User: The target is a sodium:proton antiporter from Pseudomonadota: MRRVTAALGLTGRFVRALVLSAWQTVRVIFRASTDADRAPVPAFVRVRFAPMTETGAALLGCMVSLTPGTTTLDIDMGQHELLVHVLDRADIDGLVDGIRTDFEPGLLALFGTGEGA
The starting minibinder is: SPESEEERRQRAFNLLFKGNPELIRLWRELVKYAKKLGEDSLIVSGLLHFLMKAPVLGIPISEEEAEELVAAVAEEDPELARLAKRFMKAMISQ

Predicted starting complex, target first:
Amino acid sequence: MRRVTAALGLTGRFVRALVLSAWQTVRVIFRASTDADRAPVPAFVRVRFAPMTETGAALLGCMVSLTPGTTTLDIDMGQHELLVHVLDRADIDGLVDGIRTDFEPGLLALFGTGEGA
Amino acid sequence: SPESEEERRQRAFNLLFKGNPELIRLWRELVKYAKKLGEDSLIVSGLLHFLMKAPVLGIPISEEEAEELVAAVAEEDPELARLAKRFMKAMISQ
């Protein structure tokens, strides 16, 4: 029961992320082309994730890559960190919040290892 | 410990690259080089986002799209463009 509910919730969040990804990419490019002072400042950021299996971490990385303006460049299973590139560093807090609220709960229900960070 | 940091990374990317070690290796080379160029390049940023999102979304990369991307990247850094071309060629051939 819990795993079915988590899978359905995760699917819905995944679909939402797909729709939003294209829109935010367009917004970033549009802002850069129309106002140099509003040009985004990209960043590499490391984001810690709660302990989960390699499959869970890979899916988390995939979901982050589908999130608008972000992509996963590497996954460190030893430190439980994603290396993420964001098109606009102002979005880093939103990225972290999205991982914590939109992706991690369902992934932990399916792939969690039970070791709290 | 026999498991290297590289082996851990390869396991994590298996689902994304269908277990293709050449794609994983080329991706790592591309990212490592892109980080040397700096965090603030929008062309580098666009390259990394396009190349990662295309396989996840199931979007094929046409020869025309690849040429346009390579040309834009080459204006920033010709070596990065060569690495991107190698990655795209490997992705298309898998």
């Amino acid at each position: 029961m819990r795993r079915v509910t988590a899978a359905l919730g995760l699917t819905g969040r995944f679909v939402r992320a797909l729709v939003l990804s294209a829109w935010q990419t367009v917004r970033v490019i549009f802002r850069a082309s129309t106002d140099a002072d509003r040009a985004p400042v990209p960043a590499f950021v490391r984001v810690r994730f709660a302990p989960m299996t390699e499959t869970g971490a890979a899916l988390l990385g995939c979901m982050v890559s589908l999130t608008p303006g972000t992509t996963t460049l590497d996954i460190d299973m030893g430190q439980h960190e994603l290396l993420v590139h964001v098109l606009d560093r102002a979005d880093i807090d939103g990225l972290v919040d999205g991982i914590r609220t939109d992706f991690e709960p369902g992934l932990l229900a399916l792939f969690g290892t039970g070791e709290g960070a | 410990s026999p498991e290297s940091e590289e082996e851990r990374r390869q396991r994590a990317f298996n689902l994304l690259f269908k277990g293709n070690p050449e794609l994983i290796r080329l991706w790592r080379e591309l990212v490592k080089y892109a980080k040397k160029l700096g965090e603030d390049s929008l062309i580098v940023s666009g390259l990394l986002h396009f190349l990662m999102k295309a396989p996840v979304l199931g979007i094929p990369i046409s020869e025309e799209e690849a040429e346009e991307l390579v040309a834009a990247v080459a204006e920033e850094d010709p070596e990065l463009a060569r690495l991107a071309k190698r990655f795209m060629k490997a992705m298309i051939s898998q």

Model: All structures and binding outcomes here are computed predictions, not measurements.

User: Does Q10S+A72I in the binder weaken binding?

Model: No, it strengthens predicted binding and becomes the current lead, the base for further substitutions. The starting design has no reliably modelled binding position. Neither S10 in helix 1 nor I72 in helix 4 touches the target consistently, so contacts don't explain the gain.

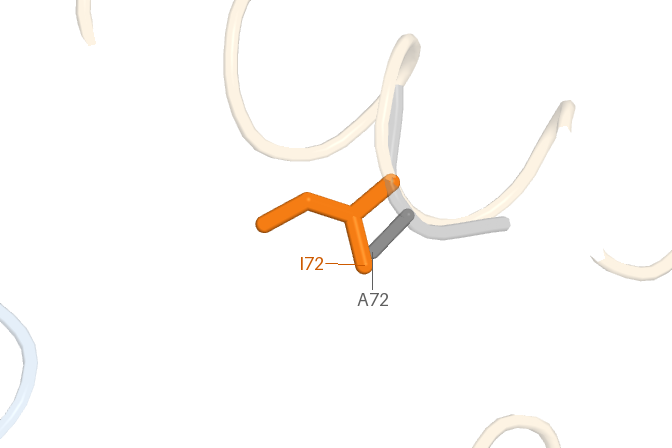
A72I is shown with the old side chain gray and the new orange; target residues, blue in other close-ups, are too distant to draw. Dashes in these pictures mark polar contacts in a single prediction; some don't hold up in repeat predictions, and the text doesn't count them.

User: Say what L42E does to the interaction with the target.

Model: It tightens the modelled interaction and is kept. In helix 3, L42 rests against target I29, whereas E42 only grazes target A32. A hydrophobic contact disappears, so the benefit has no obvious source.

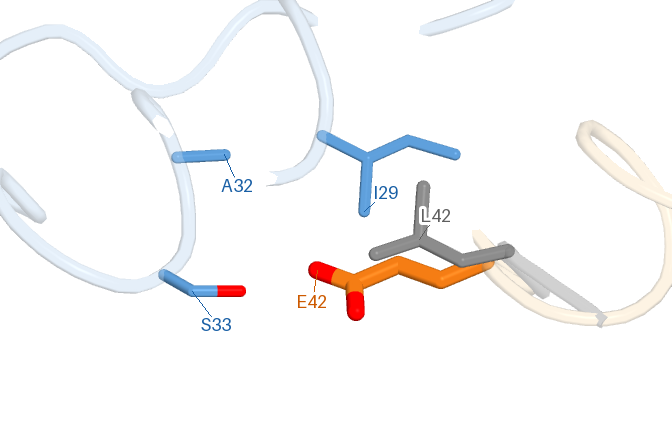
L42E is shown with target I29, A32 and S33.

User: Would L48I+H49S+F50L hurt how this binder sticks?

Model: Yes, it's predicted to hurt badly, and the mutant is dropped. In the current lead's helix 3, L48 meets target F44 and L73, while H49 lies against target G69–T71 and L87 and hydrogen-bonds to H85. F50 has no consistent partner. The mutant cannot be placed reliably, and no single substitution can be blamed.

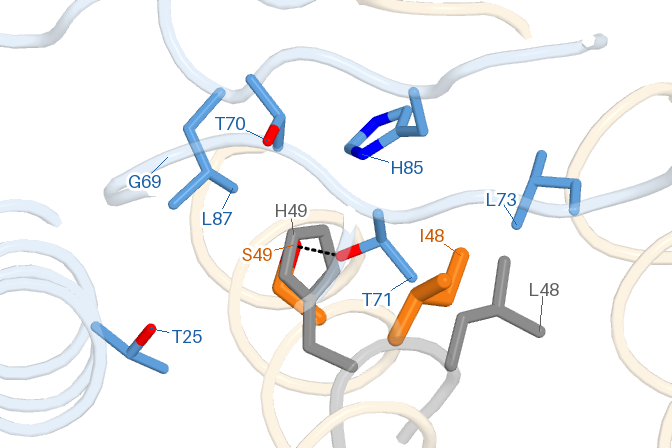
H49S and L48I appear with target residues including T71, L73 and H85.

User: Does K35H+S62N weaken or strengthen the association?

Model: It weakens the predicted association and is discarded. H35 in helix 2 touches target F44 as lysine does, and loop position 62 has no stable contact either way. Binder H49 gains a hydrogen bond to target T71, but binder R9 leaves target G78 and binder E39 loses its hydrogen bond to the F44 backbone. Those losses may outweigh the gain.

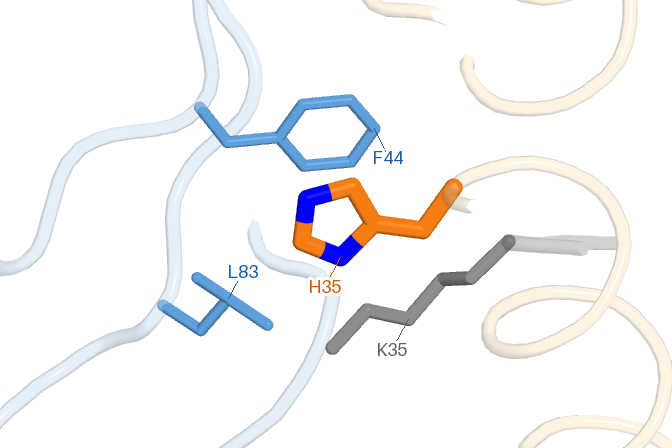
K35H is shown with target F44 and L83.

User: Does R11H+E64W+E65T enhance binding?

Model: No, predicted binding is about the same, so the current lead stays. In helix 1, R11 forms a salt bridge with target E54, which the shorter histidine only brushes, suggesting the bridge is dispensable. Positions 64 and 65 in helix 4 make no lasting contact before or after.

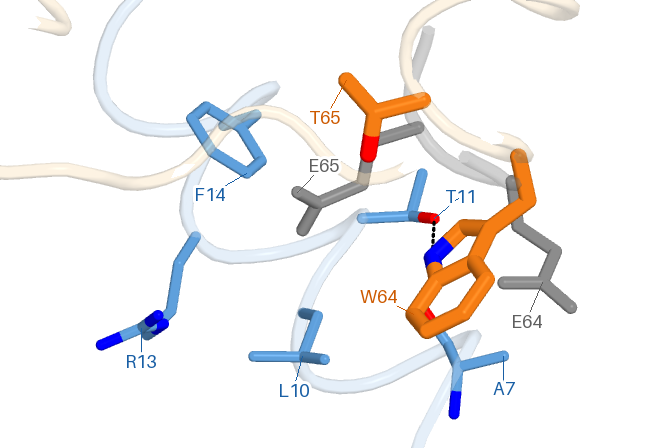
E64W and E65T appear with target residues including L10, R13 and F14.

User: Does A12G+E39P+S41N+S45A weaken binding?

Model: No, it strengthens computed binding and becomes the current lead. Loop residue P39 keeps glutamate's contacts with target A43 and F44, adds P42, and trades the R89 salt bridge and F44 hydrogen bond for a backbone hydrogen bond to H85. Proline's rigidity may suit this loop, though its contribution isn't isolated. Binder G12 eases off target E54, I75 and M77, while binder positions 41 and 45 still make little or no contact. Binder L15 and D40 gain target T55 and P42, respectively.

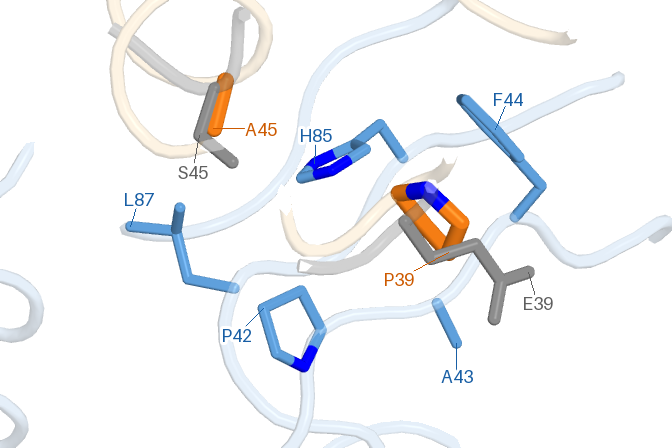
E39P and S45A appear with target P42, A43, F44, H85 and L87.

User: Say what I43L+L47V+F50E does to the interaction.

Model: It tightens the predicted interaction and is carried forward. These helix 3 positions lack stable target contacts in either version, so the effect may be indirect. The binder shifts: its H49 hydrogen-bonds to target T71 and its M52 settles against that threonine, while its K53 lets go of target S65 and T70.

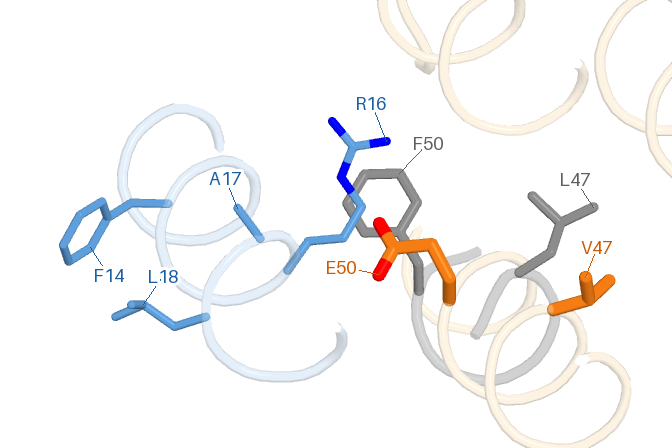
F50E and L47V appear with target F14, R16, A17 and L18.

User: Would E50R hurt how the binder sticks?

Model: No, little effect is expected, and E50 stays. Neither side chain engages the target steadily, which may be why reversing the charge is tolerated, even though the binder moves and its R9 loses a backbone hydrogen bond with target M77.

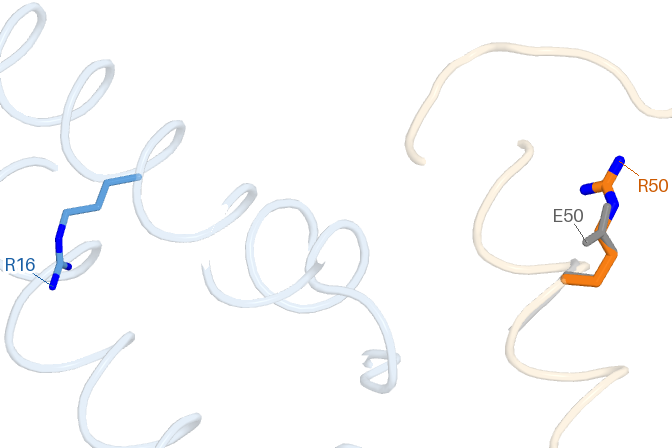
E50R is shown with target R16.

User: Does P55V weaken or strengthen the association?

Model: It strengthens the modelled association and joins the current lead. Neither residue has a consistent target contact. Proline lacks the backbone NH used in helical hydrogen bonding, so valine may stabilize helix 3.

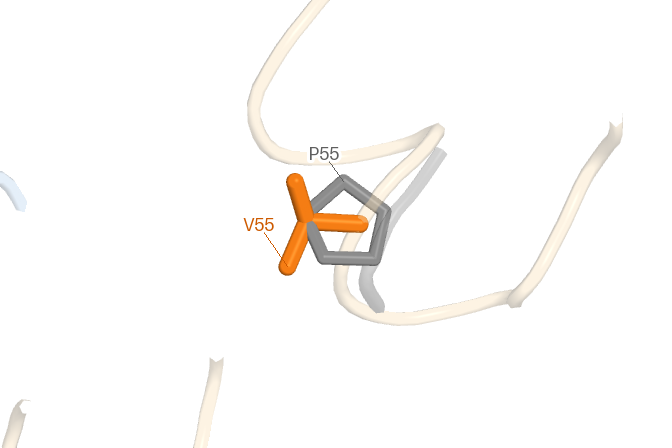
P55V is shown with no target residue near enough to draw.

User: Does F13L+W27F+K35E+H49F enhance binding?

Model: No, it sharply reduces predicted binding and is dropped. In helix 1, L13 loses phenylalanine's contact with target L73. In helix 2, F27 lacks the indole NH with which tryptophan bonds to the L73 backbone, while E35 still touches target F44. Binder F49 loses histidine's hydrogen bonds to target T71 and H85 and most of its packing. The binder also shifts, and any of these changes could contribute.

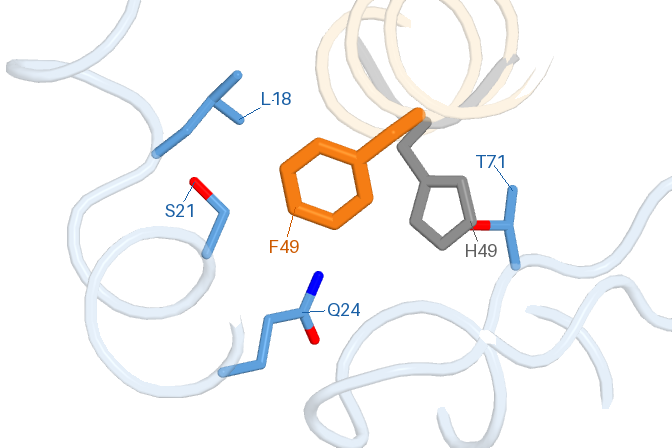
H49F is shown with target L18, S21, Q24 and T71.

User: Does K35R weaken binding?

Model: No, predicted binding looks unaffected, and the current lead stands. Arginine keeps the contact with target F44 and reaches L83 too, but like lysine it puts a positive charge near target R46.

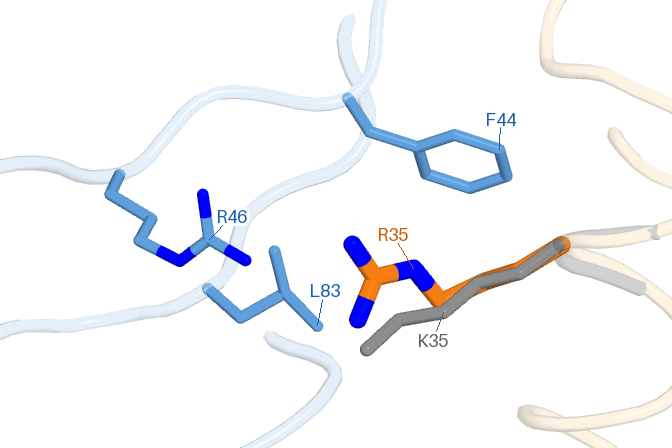
K35R is shown with target F44, R46 and L83.

User: Say what P39I+V44F does to the interaction.

Model: It loosens the computed interaction and isn't kept. Binder I39 still covers target P42–F44 but loses the backbone hydrogen bond to H85, consistent with proline shaping the loop. In helix 3, V44 skims target F44, whereas its bulkier replacement finds no steady partner. Either substitution could be responsible.

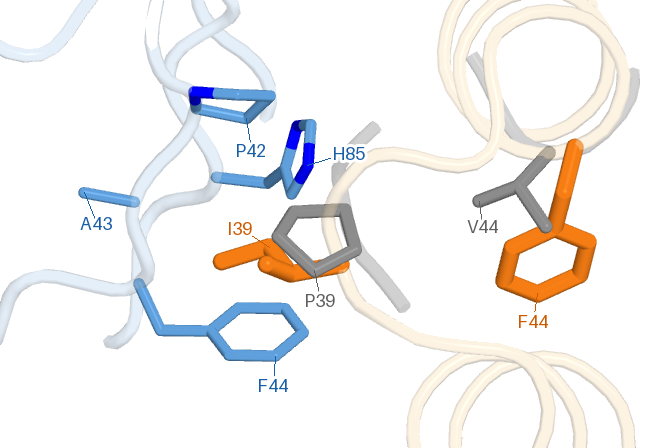
P39I and V44F appear with target P42, A43, F44 and H85.

User: Would A34N+L48V+V56M+L57I hurt how the binder sticks?

Model: Yes, it's predicted to hurt greatly, so the current lead stays. N34 in helix 2 meets target F44 more fully, and M56 in helix 3 adds target S65. However, the shorter V48 hardly reaches target L73, position 57 swaps target L66 for L18, and binder H49 slips off target G69 and T70. Together, the new shapes may unseat helix 3.

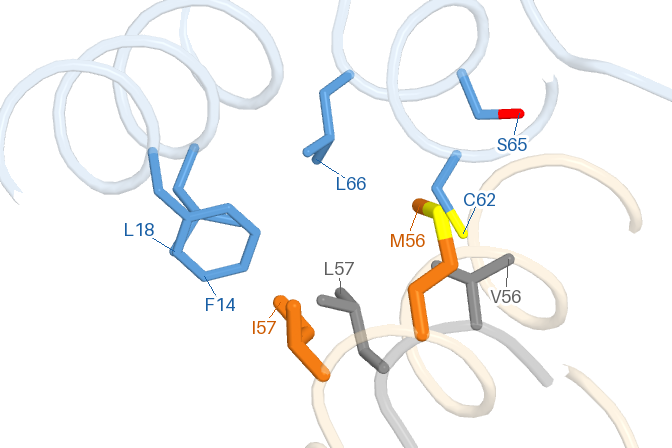
V56M and L57I appear with target F14, L18, C62, S65 and L66.

User: Does F17M+K35R+A54R+E76K weaken or strengthen the association?

Model: It strengthens the predicted association and becomes the current lead. R35 again adds target L83, and binder L16 gains target G61 as binder L15 loses target A58. Positions 17, 54 and 76, in helices 1, 3 and 4, have no persistent contacts before or after. Since K35R alone changes little, the gain probably needs at least one of the other substitutions.

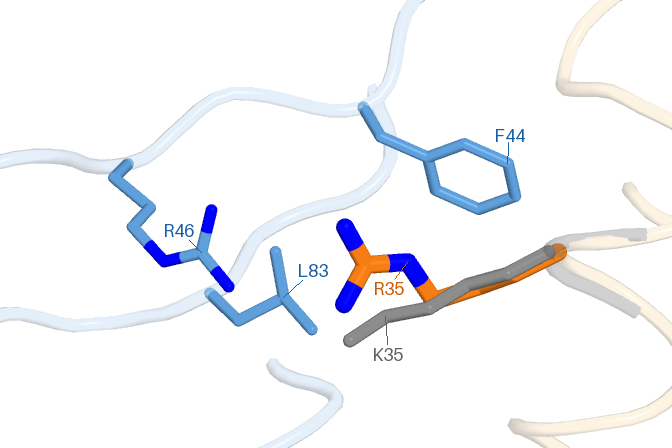
K35R appears beside target F44, R46 and L83.

User: Does H49D+M52R enhance binding?

Model: No, predicted binding falls steeply, and the mutant is discarded. Binder H49 and M52 both sit against target T71, and replacing them leaves no dependable binding position. Burying charges there may be costly, though the two effects can't be separated.

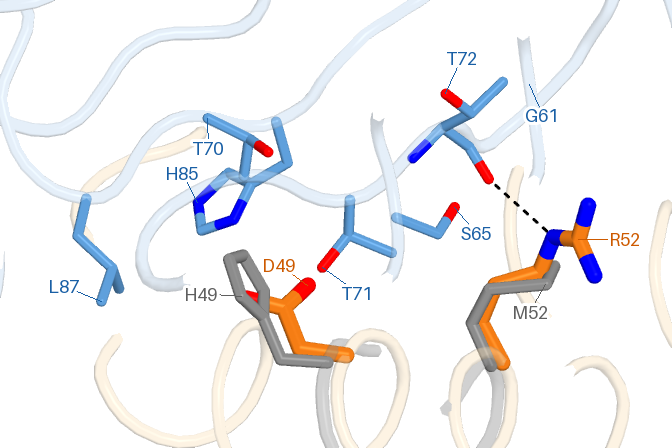
H49D and M52R appear with target residues including T70, T71 and H85.

User: Does H49T weaken binding?

Model: No, modelled binding looks unaffected, and H49 stays. Threonine gives up histidine's packing and its hydrogen bond to target H85, yet still hydrogen-bonds to target T71. That bond may matter more than the ring. Serine, phenylalanine and aspartate appear here only alongside other substitutions, so their own effects are unknown.

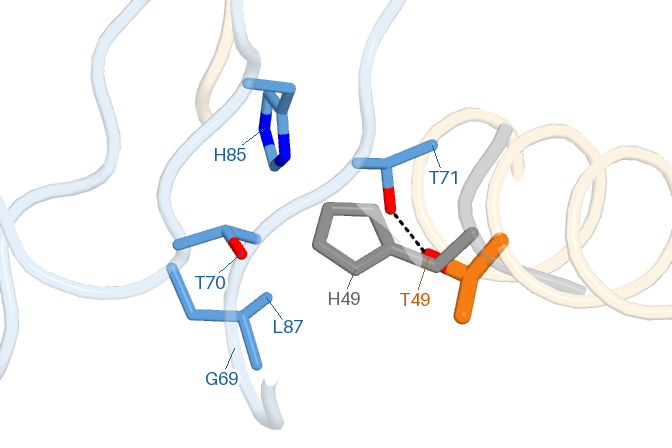
H49T is shown with target G69, T70, T71, H85 and L87.

User: Say what R8F+R9K+L48W+L57F does to the interaction.

Model: It greatly loosens the predicted interaction and is dropped. In helix 1, F8 leans more fully on target M77, but K9 loses arginine's salt bridge to target D76 and contact with G78. Binder W48 and F57 retain target L73 and L66, respectively, while binder F13 comes away from target L73–I75. Crowding by the larger rings or the lost bridge could contribute.

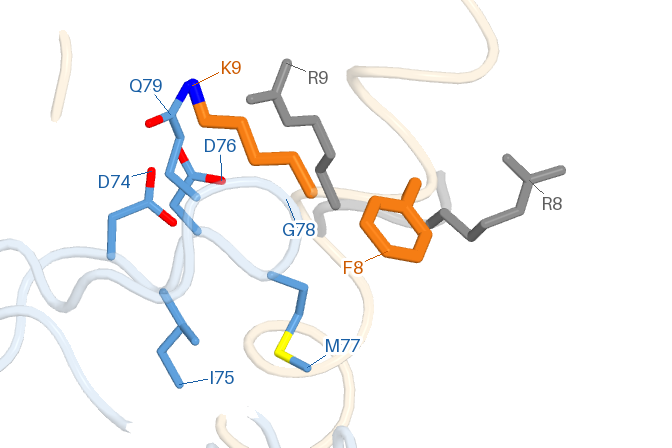
R9K and R8F appear with target residues D74 through Q79.

User: Would F13Y hurt how the binder sticks?

Model: Yes, it's predicted to hurt severely, so F13 stays. Tyrosine gains a hydrogen bond to the target L73 backbone but loses contact with I75. The binder shifts, breaking its R28 salt bridge with target D74 and its contacts from L16 and H49 to target G61 and G69. Accommodating the extra hydroxyl seems to disturb the wider interface.

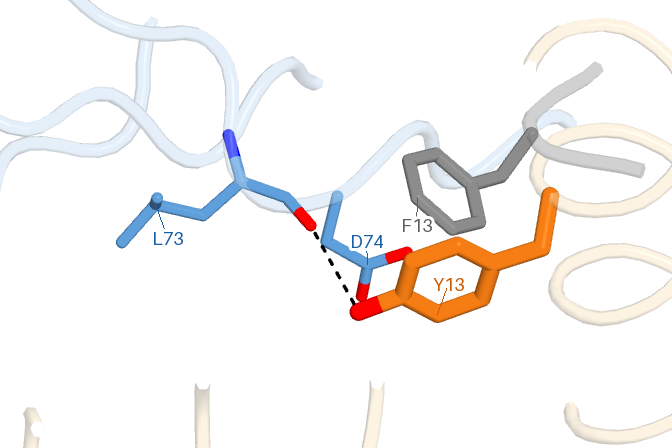
F13Y is shown with target L73 and D74.

User: Which design is best overall?

Model: The lead that last gains F17M+K35R+A54R+E76K is best, with predicted binding far better than the start: SPESEEERRSRGFNLLMKGNPELIRLWRELVKYARKLGPDNELVAGVLHELMKRVVLGIPISEEEAEELVAIVAEKDPELARLAKRFMKAMISQ

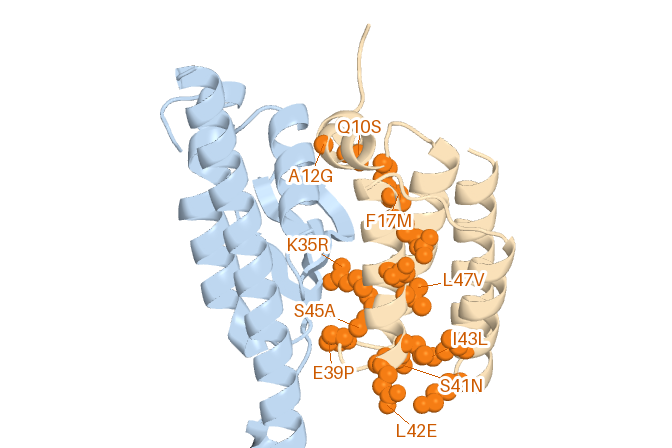
The final complex shows the target in pale blue and the binder in pale orange, with side chains changed from the start as orange spheres.

User: What does this target want from a binder?

Model: The predictions favor hydrophobic cover over target L73 from binder F13, W27, V31 and L48, with W27 also bonding to its backbone. The clearest single-position lesson is to keep phenylalanine at 13 and avoid tyrosine. Binder L16, V56 and L57 extend the nonpolar surface onto the target helix around C62 and L66.

Binder R9, R28 and R11 pair with target D76, D74 and E54, respectively, though R11 looks replaceable. Near target F44, the models favor proline at binder position 39 and lysine or arginine at 35. Position 49 accepts histidine or threonine, both hydrogen-bonding to target T71.

Combinations that charge binder positions 49 and 52 or reshape L48 and L57 fare poorly in the predictions and are best avoided. Positions without steady target contacts also deserve attention, as the predicted gain from P55V shows.